# Replacements in a minibinder against acylphosphatase

The target was acylphosphatase from Spiralia.

Target sequence: MATSSDITGSKETSGSFISCDFEIFGTVQGVFFRKYTQKQATKLNLVGWVKNTSRGTVQGHIEGRKDDINTMKNWLRTTGSPKSKITKADFSNEKTIAQLNGKSFNVNK

Starting minibinder sequence: SFLQRMLLRQAQKLKQQAQQVRGRYGSTLKLEQIIPLASFTIEDLRDPGISEKEIRDNEAAIEDLERDLAREDMRLFMNQ

Modelled complex:
Amino acid sequence: MATSSDITGSKETSGSFISCDFEIFGTVQGVFFRKYTQKQATKLNLVGWVKNTSRGTVQGHIEGRKDDINTMKNWLRTTGSPKSKITKADFSNEKTIAQLNGKSFNVNK
Amino acid sequence: SFLQRMLLRQAQKLKQQAQQVRGRYGSTLKLEQIIPLASFTIEDLRDPGISEKEIRDNEAAIEDLERDLAREDMRLFMNQ
Repeated sequence: MATSSDITGSKETSGSFISCDFEIFGTVQGVFFRKYTQKQATKLNLVGWVKNTSRGTVQGHIEGRKDDINTMKNWLRTTGSPKSKITKADFSNEKTIAQLNGKSFNVNK
Repeated sequence: SFLQRMLLRQAQKLKQQAQQVRGRYGSTLKLEQIIPLASFTIEDLRDPGISEKEIRDNEAAIEDLERDLAREDMRLFMNQ
């Protein structure tokens, strides 16, 4: 018998999410970068956290749907807070996860 | 600290002034940028655990916002 197409609607949509770490370089401390990151991440239904580092960078973690993660990465790469100047954005440890590890996006000390 | 308390009062005055400018001339993109940033400085400066670096960062931010508000106020005055 030939292969058949199955179009029945028993679709188990994997709610797979993306988990990713970031570090942002530039004039990114003292310009409320963390608060604007929280605002943007919350708008995109992401969970995770963000903090200032002793190196003068902003570091954090994001989890959410792939499209929203990509939007957030572009924002972190190109936009940031109104007074920030981003010179480099590093993303690492990207992986697929089955469920979100939290309920909100937090600014950490 | 004395500086932290002075800056908190300065940030509160800045926000009030920005709100008054918005009341007089209406909302603008610049005013809607300034007002939340002033609120963030107030929030930071109310934190008794704020670091010395953070205090200085907020001092610089307040001064920058004061310049932005003065520039926007003048722009709006000149356009009426």

All structures and binding effects described here were predicted by computation, and none was measured.

## Asp64Gln

Asp64, on the binder's third helix, formed a salt bridge with Lys83 in a target loop. Introducing Asp64Gln was predicted to lower binding sharply relative to the starting design, which remained the reference for comparison. No reliable bound arrangement emerged. Glutamine is polar but uncharged, so it probably gave up the attraction to lysine and offered little in return.

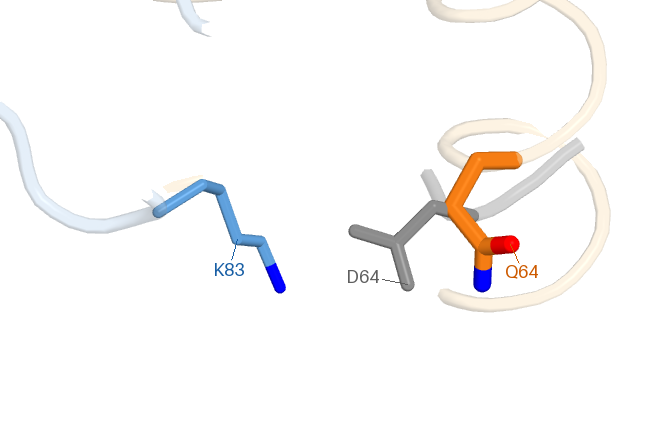
Asp64Gln is shown with the old side chain in gray, the new one in orange and target Lys83 in blue. Dashes in these pictures mark polar contacts in a single prediction; only those that persist from model to model count as bonds in the text.

## Asp64Trp

This design put a large aromatic ring in place of the same salt-bridging aspartate. Honestly, the Asp64Trp mutant looked like a wash in the predictions, and it was not kept. Tryptophan lay against target Lys83. Lysine has a long hydrocarbon stem beneath its charged tip, so packing may have made up for the lost charge pair in a way that glutamine could not.

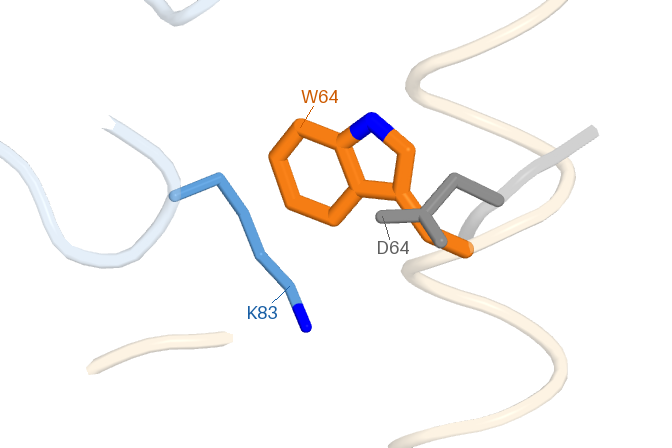
Asp64Trp is shown beside target Lys83.

## Phe40Met

Phe40, on the binder's second helix, rested against target Phe32, Lys35 and Tyr36. Phe40Met, when placed in the reference, shifted predicted binding unfavorably, so phenylalanine stayed. The modelled complex was too uncertain to assign new contacts. Methionine is also hydrophobic, but its flexible chain was probably a poor substitute for a flat ring among aromatic neighbors.

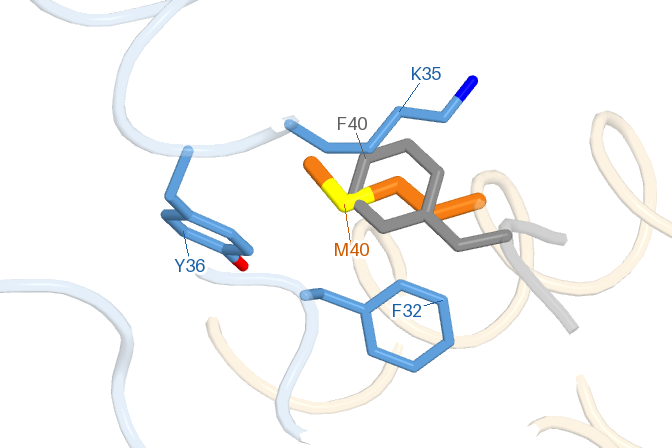
Phe40Met is shown with target Phe32, Lys35 and Tyr36.

## Lys53Ser

Lys53, on the binder's third helix, made a hydrogen bond to Gln29 in a target loop. Our calculations indicated that Lys53Ser disfavored complex formation, and the reference was unchanged. The binder could not be placed with confidence. Serine can form hydrogen bonds too, but it was likely too short to span the distance that lysine had covered.

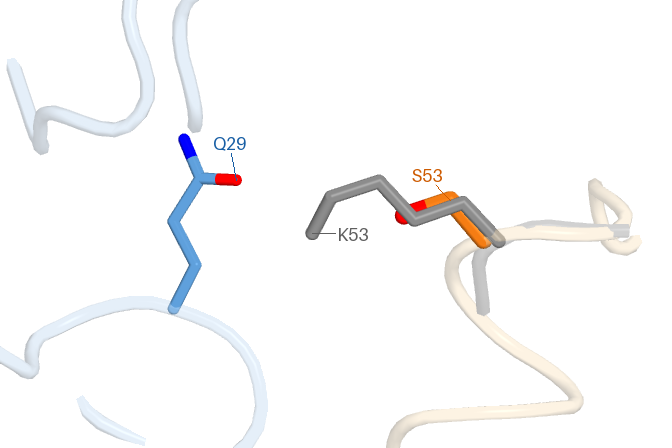
Lys53Ser is laid onto the reference pose beside target Gln29.

## Glu54Phe

The next binder residue, Glu54, formed a salt bridge with Arg34 on a target helix. The takeaway for Glu54Phe was that predicted binding deteriorated severely, so glutamate was retained. No dependable pose was found. A nonpolar ring cannot supply a negative charge opposite arginine, and its bulk may also have been hard to accommodate.

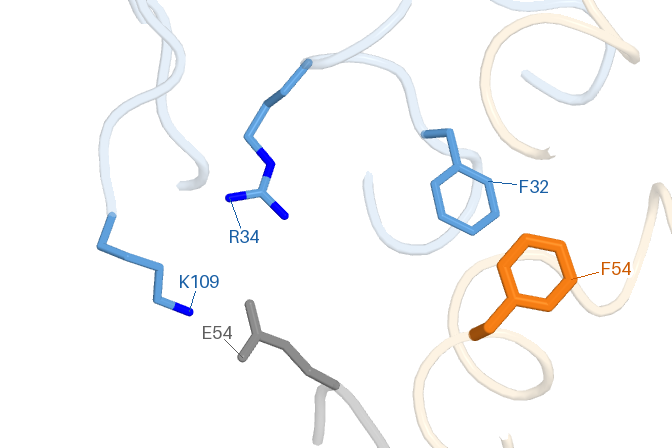
Glu54Phe is laid onto the reference pose with target Phe32, Arg34 and Lys109.

## Pro36Gln

Pro36 sat within the binder's second helix and only grazed the target's Tyr36. Introducing Pro36Gln was predicted to raise binding greatly, and this design became the reference.

Glutamine made just glancing contact with target Tyr36 and Lys39, which hardly explained so large an effect. The likelier cause lay in the backbone. Proline lacks the amide hydrogen needed for helical hydrogen bonding, so removing it may have steadied the helix that presented binder Leu37 and Phe40 to the target.

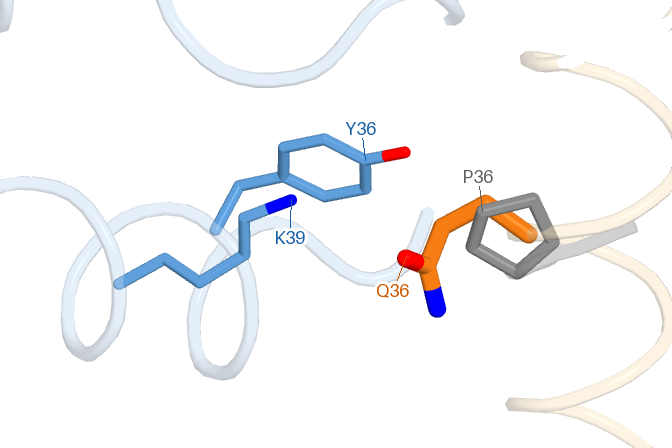
Pro36Gln is shown with target Tyr36 and Lys39.

## Phe40Leu

With Gln36 now in the binder, leucine replaced the Phe40 ring that lay against target Phe32, Lys35 and Tyr36. The Phe40Leu mutant looked like a long step backward in the calculations and was set aside. Its placement on the target was unresolved. Leucine suits helices and is nonpolar, which suggested that this site depended on the reach or flat shape of the ring.

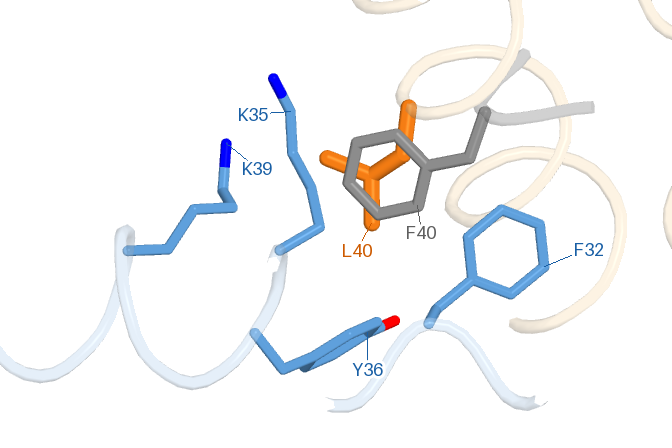
Phe40Leu is shown with target Phe32, Lys35, Tyr36 and Lys39.

## Glu43Trp

Glu43, on the binder's second helix, formed a salt bridge with target Lys35. Placed in the reference, Glu43Trp moved predicted binding in an unfavorable direction and was not adopted. Tryptophan only brushed the lysine, and binder Asp44 also lost its salt bridge to that residue. The bulky ring seemed to have disturbed a neighbor's interaction as well as removing a useful charge.

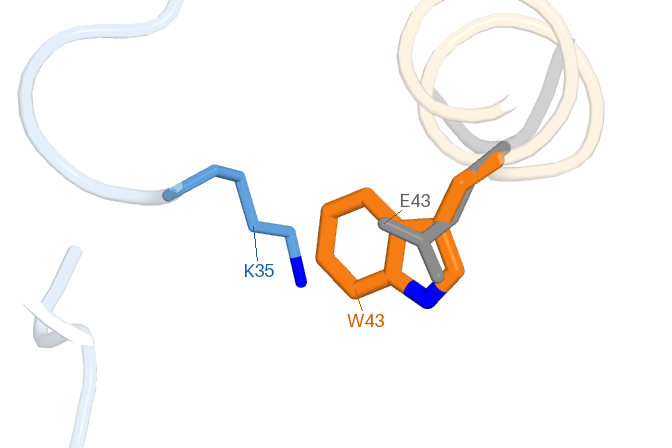
Glu43Trp is shown beside target Lys35.

## Asp44Pro

Asp44, also on the binder's second helix, paired its charge with target Lys35 in the reference. Our calculations indicated that Asp44Pro strongly disfavored complex formation, so aspartate stayed. There was no trustworthy complex to inspect. Proline removed the charge and probably strained the helix, and this design could not separate the two effects.

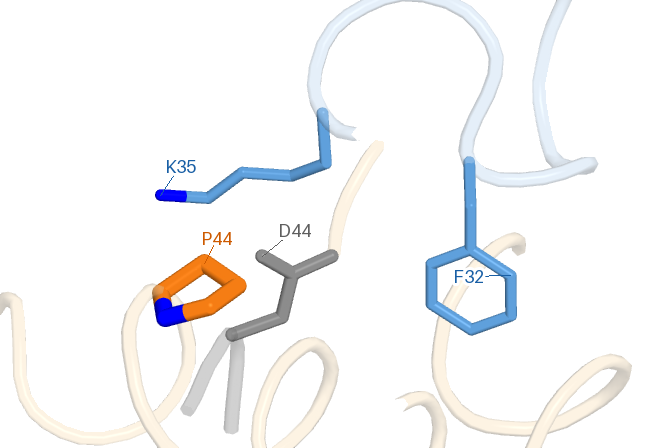
Asp44Pro is shown with target Phe32 and Lys35.

## Phe40Val

Valine was tried at binder position 40, where phenylalanine contacted target Phe32, Lys35 and Tyr36. For Phe40Val, the takeaway was a steep decline in predicted binding, and the reference stood. The binding geometry was left in doubt. Valine is short and branches close to the backbone, so it likely left much of the ring's space empty while also suiting the helix less well.

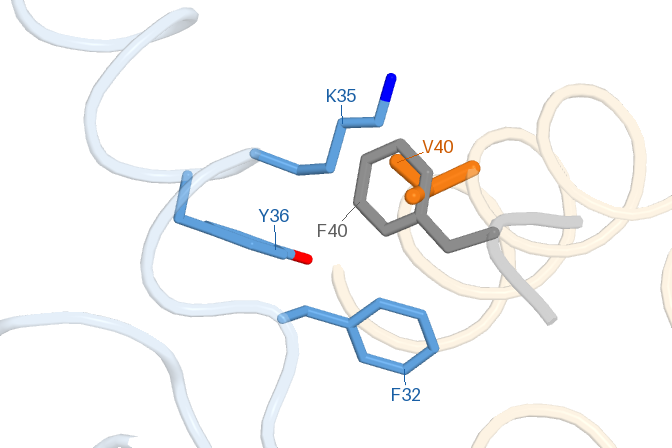
Phe40Val is shown with target Phe32, Lys35 and Tyr36.

## Phe40Met alongside Gln36

Methionine again replaced the ring facing target Phe32, Lys35 and Tyr36, this time in a binder carrying Gln36. Introducing Phe40Met was predicted to lower binding greatly, and it was dropped. Once more, no convincing pose emerged. Whatever Pro36Gln had done for the helix, it apparently had not made the phenylalanine dispensable.

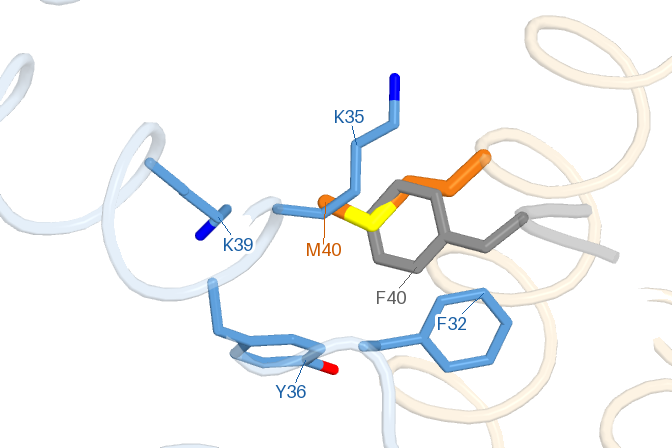
Phe40Met is shown with target Phe32, Lys35, Tyr36 and Lys39.

## Glu54Arg

In the current reference, binder Glu54 made only marginal contact with target Arg34. Frankly, the modelled Glu54Arg mutant looked like a major setback, and it went no further. Its contacts could not be read reliably. Reversing the charge plausibly caused repulsion from the target's arginine, since charges act on each other even when side chains scarcely meet.

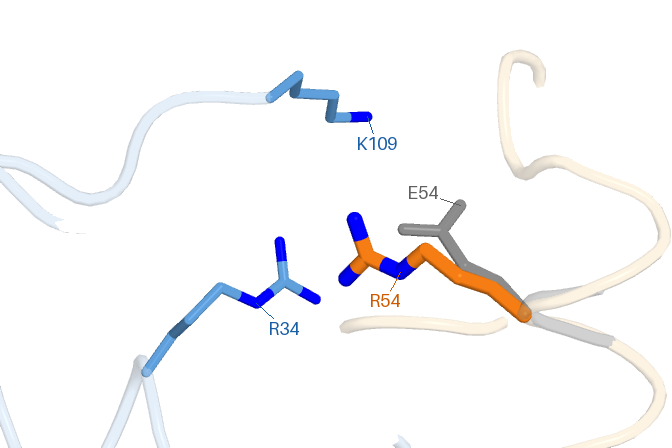
Glu54Arg is laid onto the reference pose with target Arg34 and Lys109.

## Glu43Val

Binder Glu43, a salt-bridge partner of target Lys35, was next exchanged for a small nonpolar residue. Glu43Val, when placed in the reference, shifted computed binding for the worse and was not kept. Valine hardly reached the lysine, and a salt bridge between Asp47 in a binder loop and target Lys109 disappeared. Since both large and small uncharged residues fared poorly at position 43, the lost charge was the simplest shared explanation.

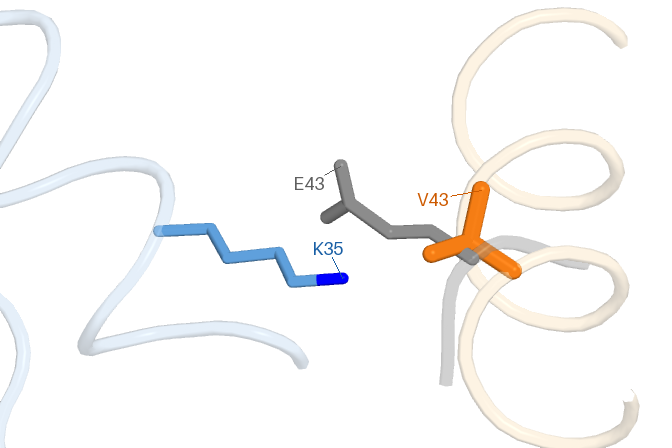
Glu43Val is shown beside target Lys35.

## Glu54Tyr

Tyrosine took the place of binder Glu54, which lightly touched target Arg34. Our calculations indicated that Glu54Tyr weighed heavily against complex formation, leaving the reference as it was. The binder's position was again uncertain. Phenylalanine, arginine and tyrosine all removed a negative charge and added bulk, so either change could have accounted for the results here.

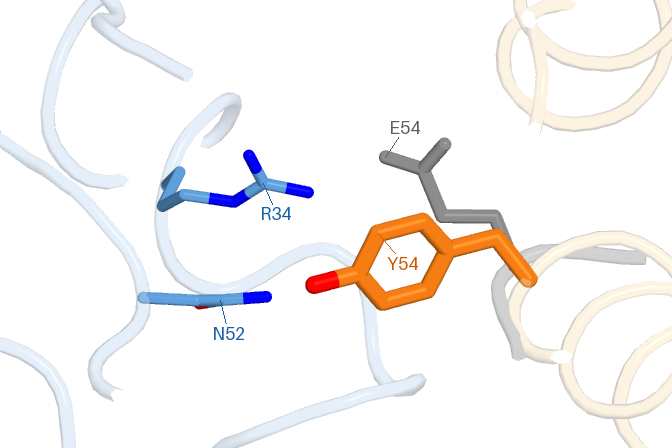
Glu54Tyr is laid onto the reference pose with target Arg34 and Asn52.

## Leu37Met

Leu37, on the binder's second helix, nestled against target Phe32, Tyr36 and Lys83. The takeaway for Leu37Met was that predicted binding improved, and it joined Pro36Gln in a new reference.

Methionine kept those contacts and also reached target Pro82. Elsewhere, binder Gln36 settled against target Tyr36, and binder Ala61 against target Phe32. The longer, unbranched side chain may have adapted better to the space between the aromatic residues and the target loop, letting both binder helices sit more snugly.

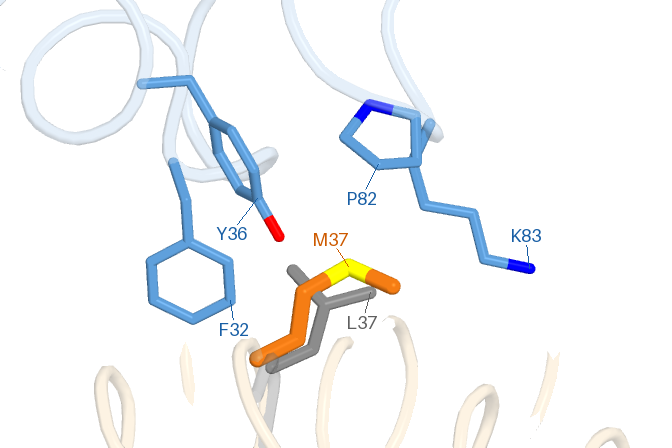
Leu37Met is shown with target Phe32, Tyr36, Pro82 and Lys83.

## Thr41Ala

Thr41, a turn farther along the same binder helix, leaned on target Phe32. Introducing Thr41Ala was predicted to raise binding, and the replacement was carried forward. Alanine touched the same ring, so the contacts alone did not explain the gain. It may have helped by favoring the helix, or by removing a hydroxyl group from beside a nonpolar surface.

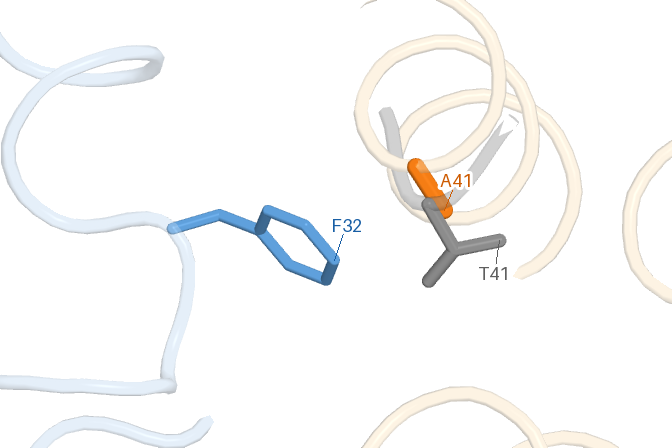
Thr41Ala is shown beside target Phe32.

## Pro36Gln, Leu37Met and Thr41Ala together

The best design overall combined these three replacements. It ranked far above the start in predicted binding, and its interface was modelled with confidence.

Final minibinder sequence: SFLQRMLLRQAQKLKQQAQQVRGRYGSTLKLEQIIQMASFAIEDLRDPGISEKEIRDNEAAIEDLERDLAREDMRLFMNQ

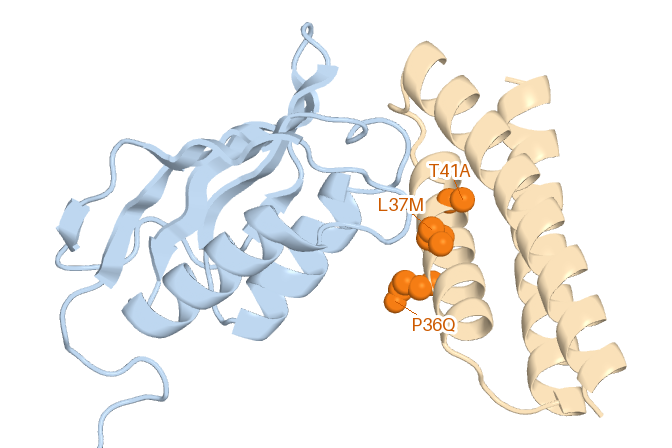
The whole final complex is shown with the target in pale blue, the binder in pale orange and the side chains that differ from the start as orange spheres.

## What this target wants from a binder

The predictions favored a hydrophobic face on the binder's second helix, set against target Phe32 and Tyr36. Phenylalanine was preferred at binder position 40 over methionine, leucine and valine. Around it, flexible methionine suited position 37, small alanine suited position 41, and glutamine did far better than proline at position 36.

Beyond that face, the predictions favored acidic binder residues opposite the target's basic ones: Glu43 and Asp44 facing Lys35, and Glu54 facing Arg34. Binder position 53 did better with a long hydrogen-bond donor reaching target Gln29. Position 64 accepted either aspartate or tryptophan against target Lys83, but not glutamine. Other modelled contacts, including those of binder Asp47 with target Lys109 and binder Asp68 with target Lys83, were never tested directly.

The changes to avoid, by these predictions, were proline within the second helix, loss of the ring at position 40, shortening of Lys53, and exchange of the glutamates at positions 43 and 54 for hydrophobic residues or, at 54, a positive charge.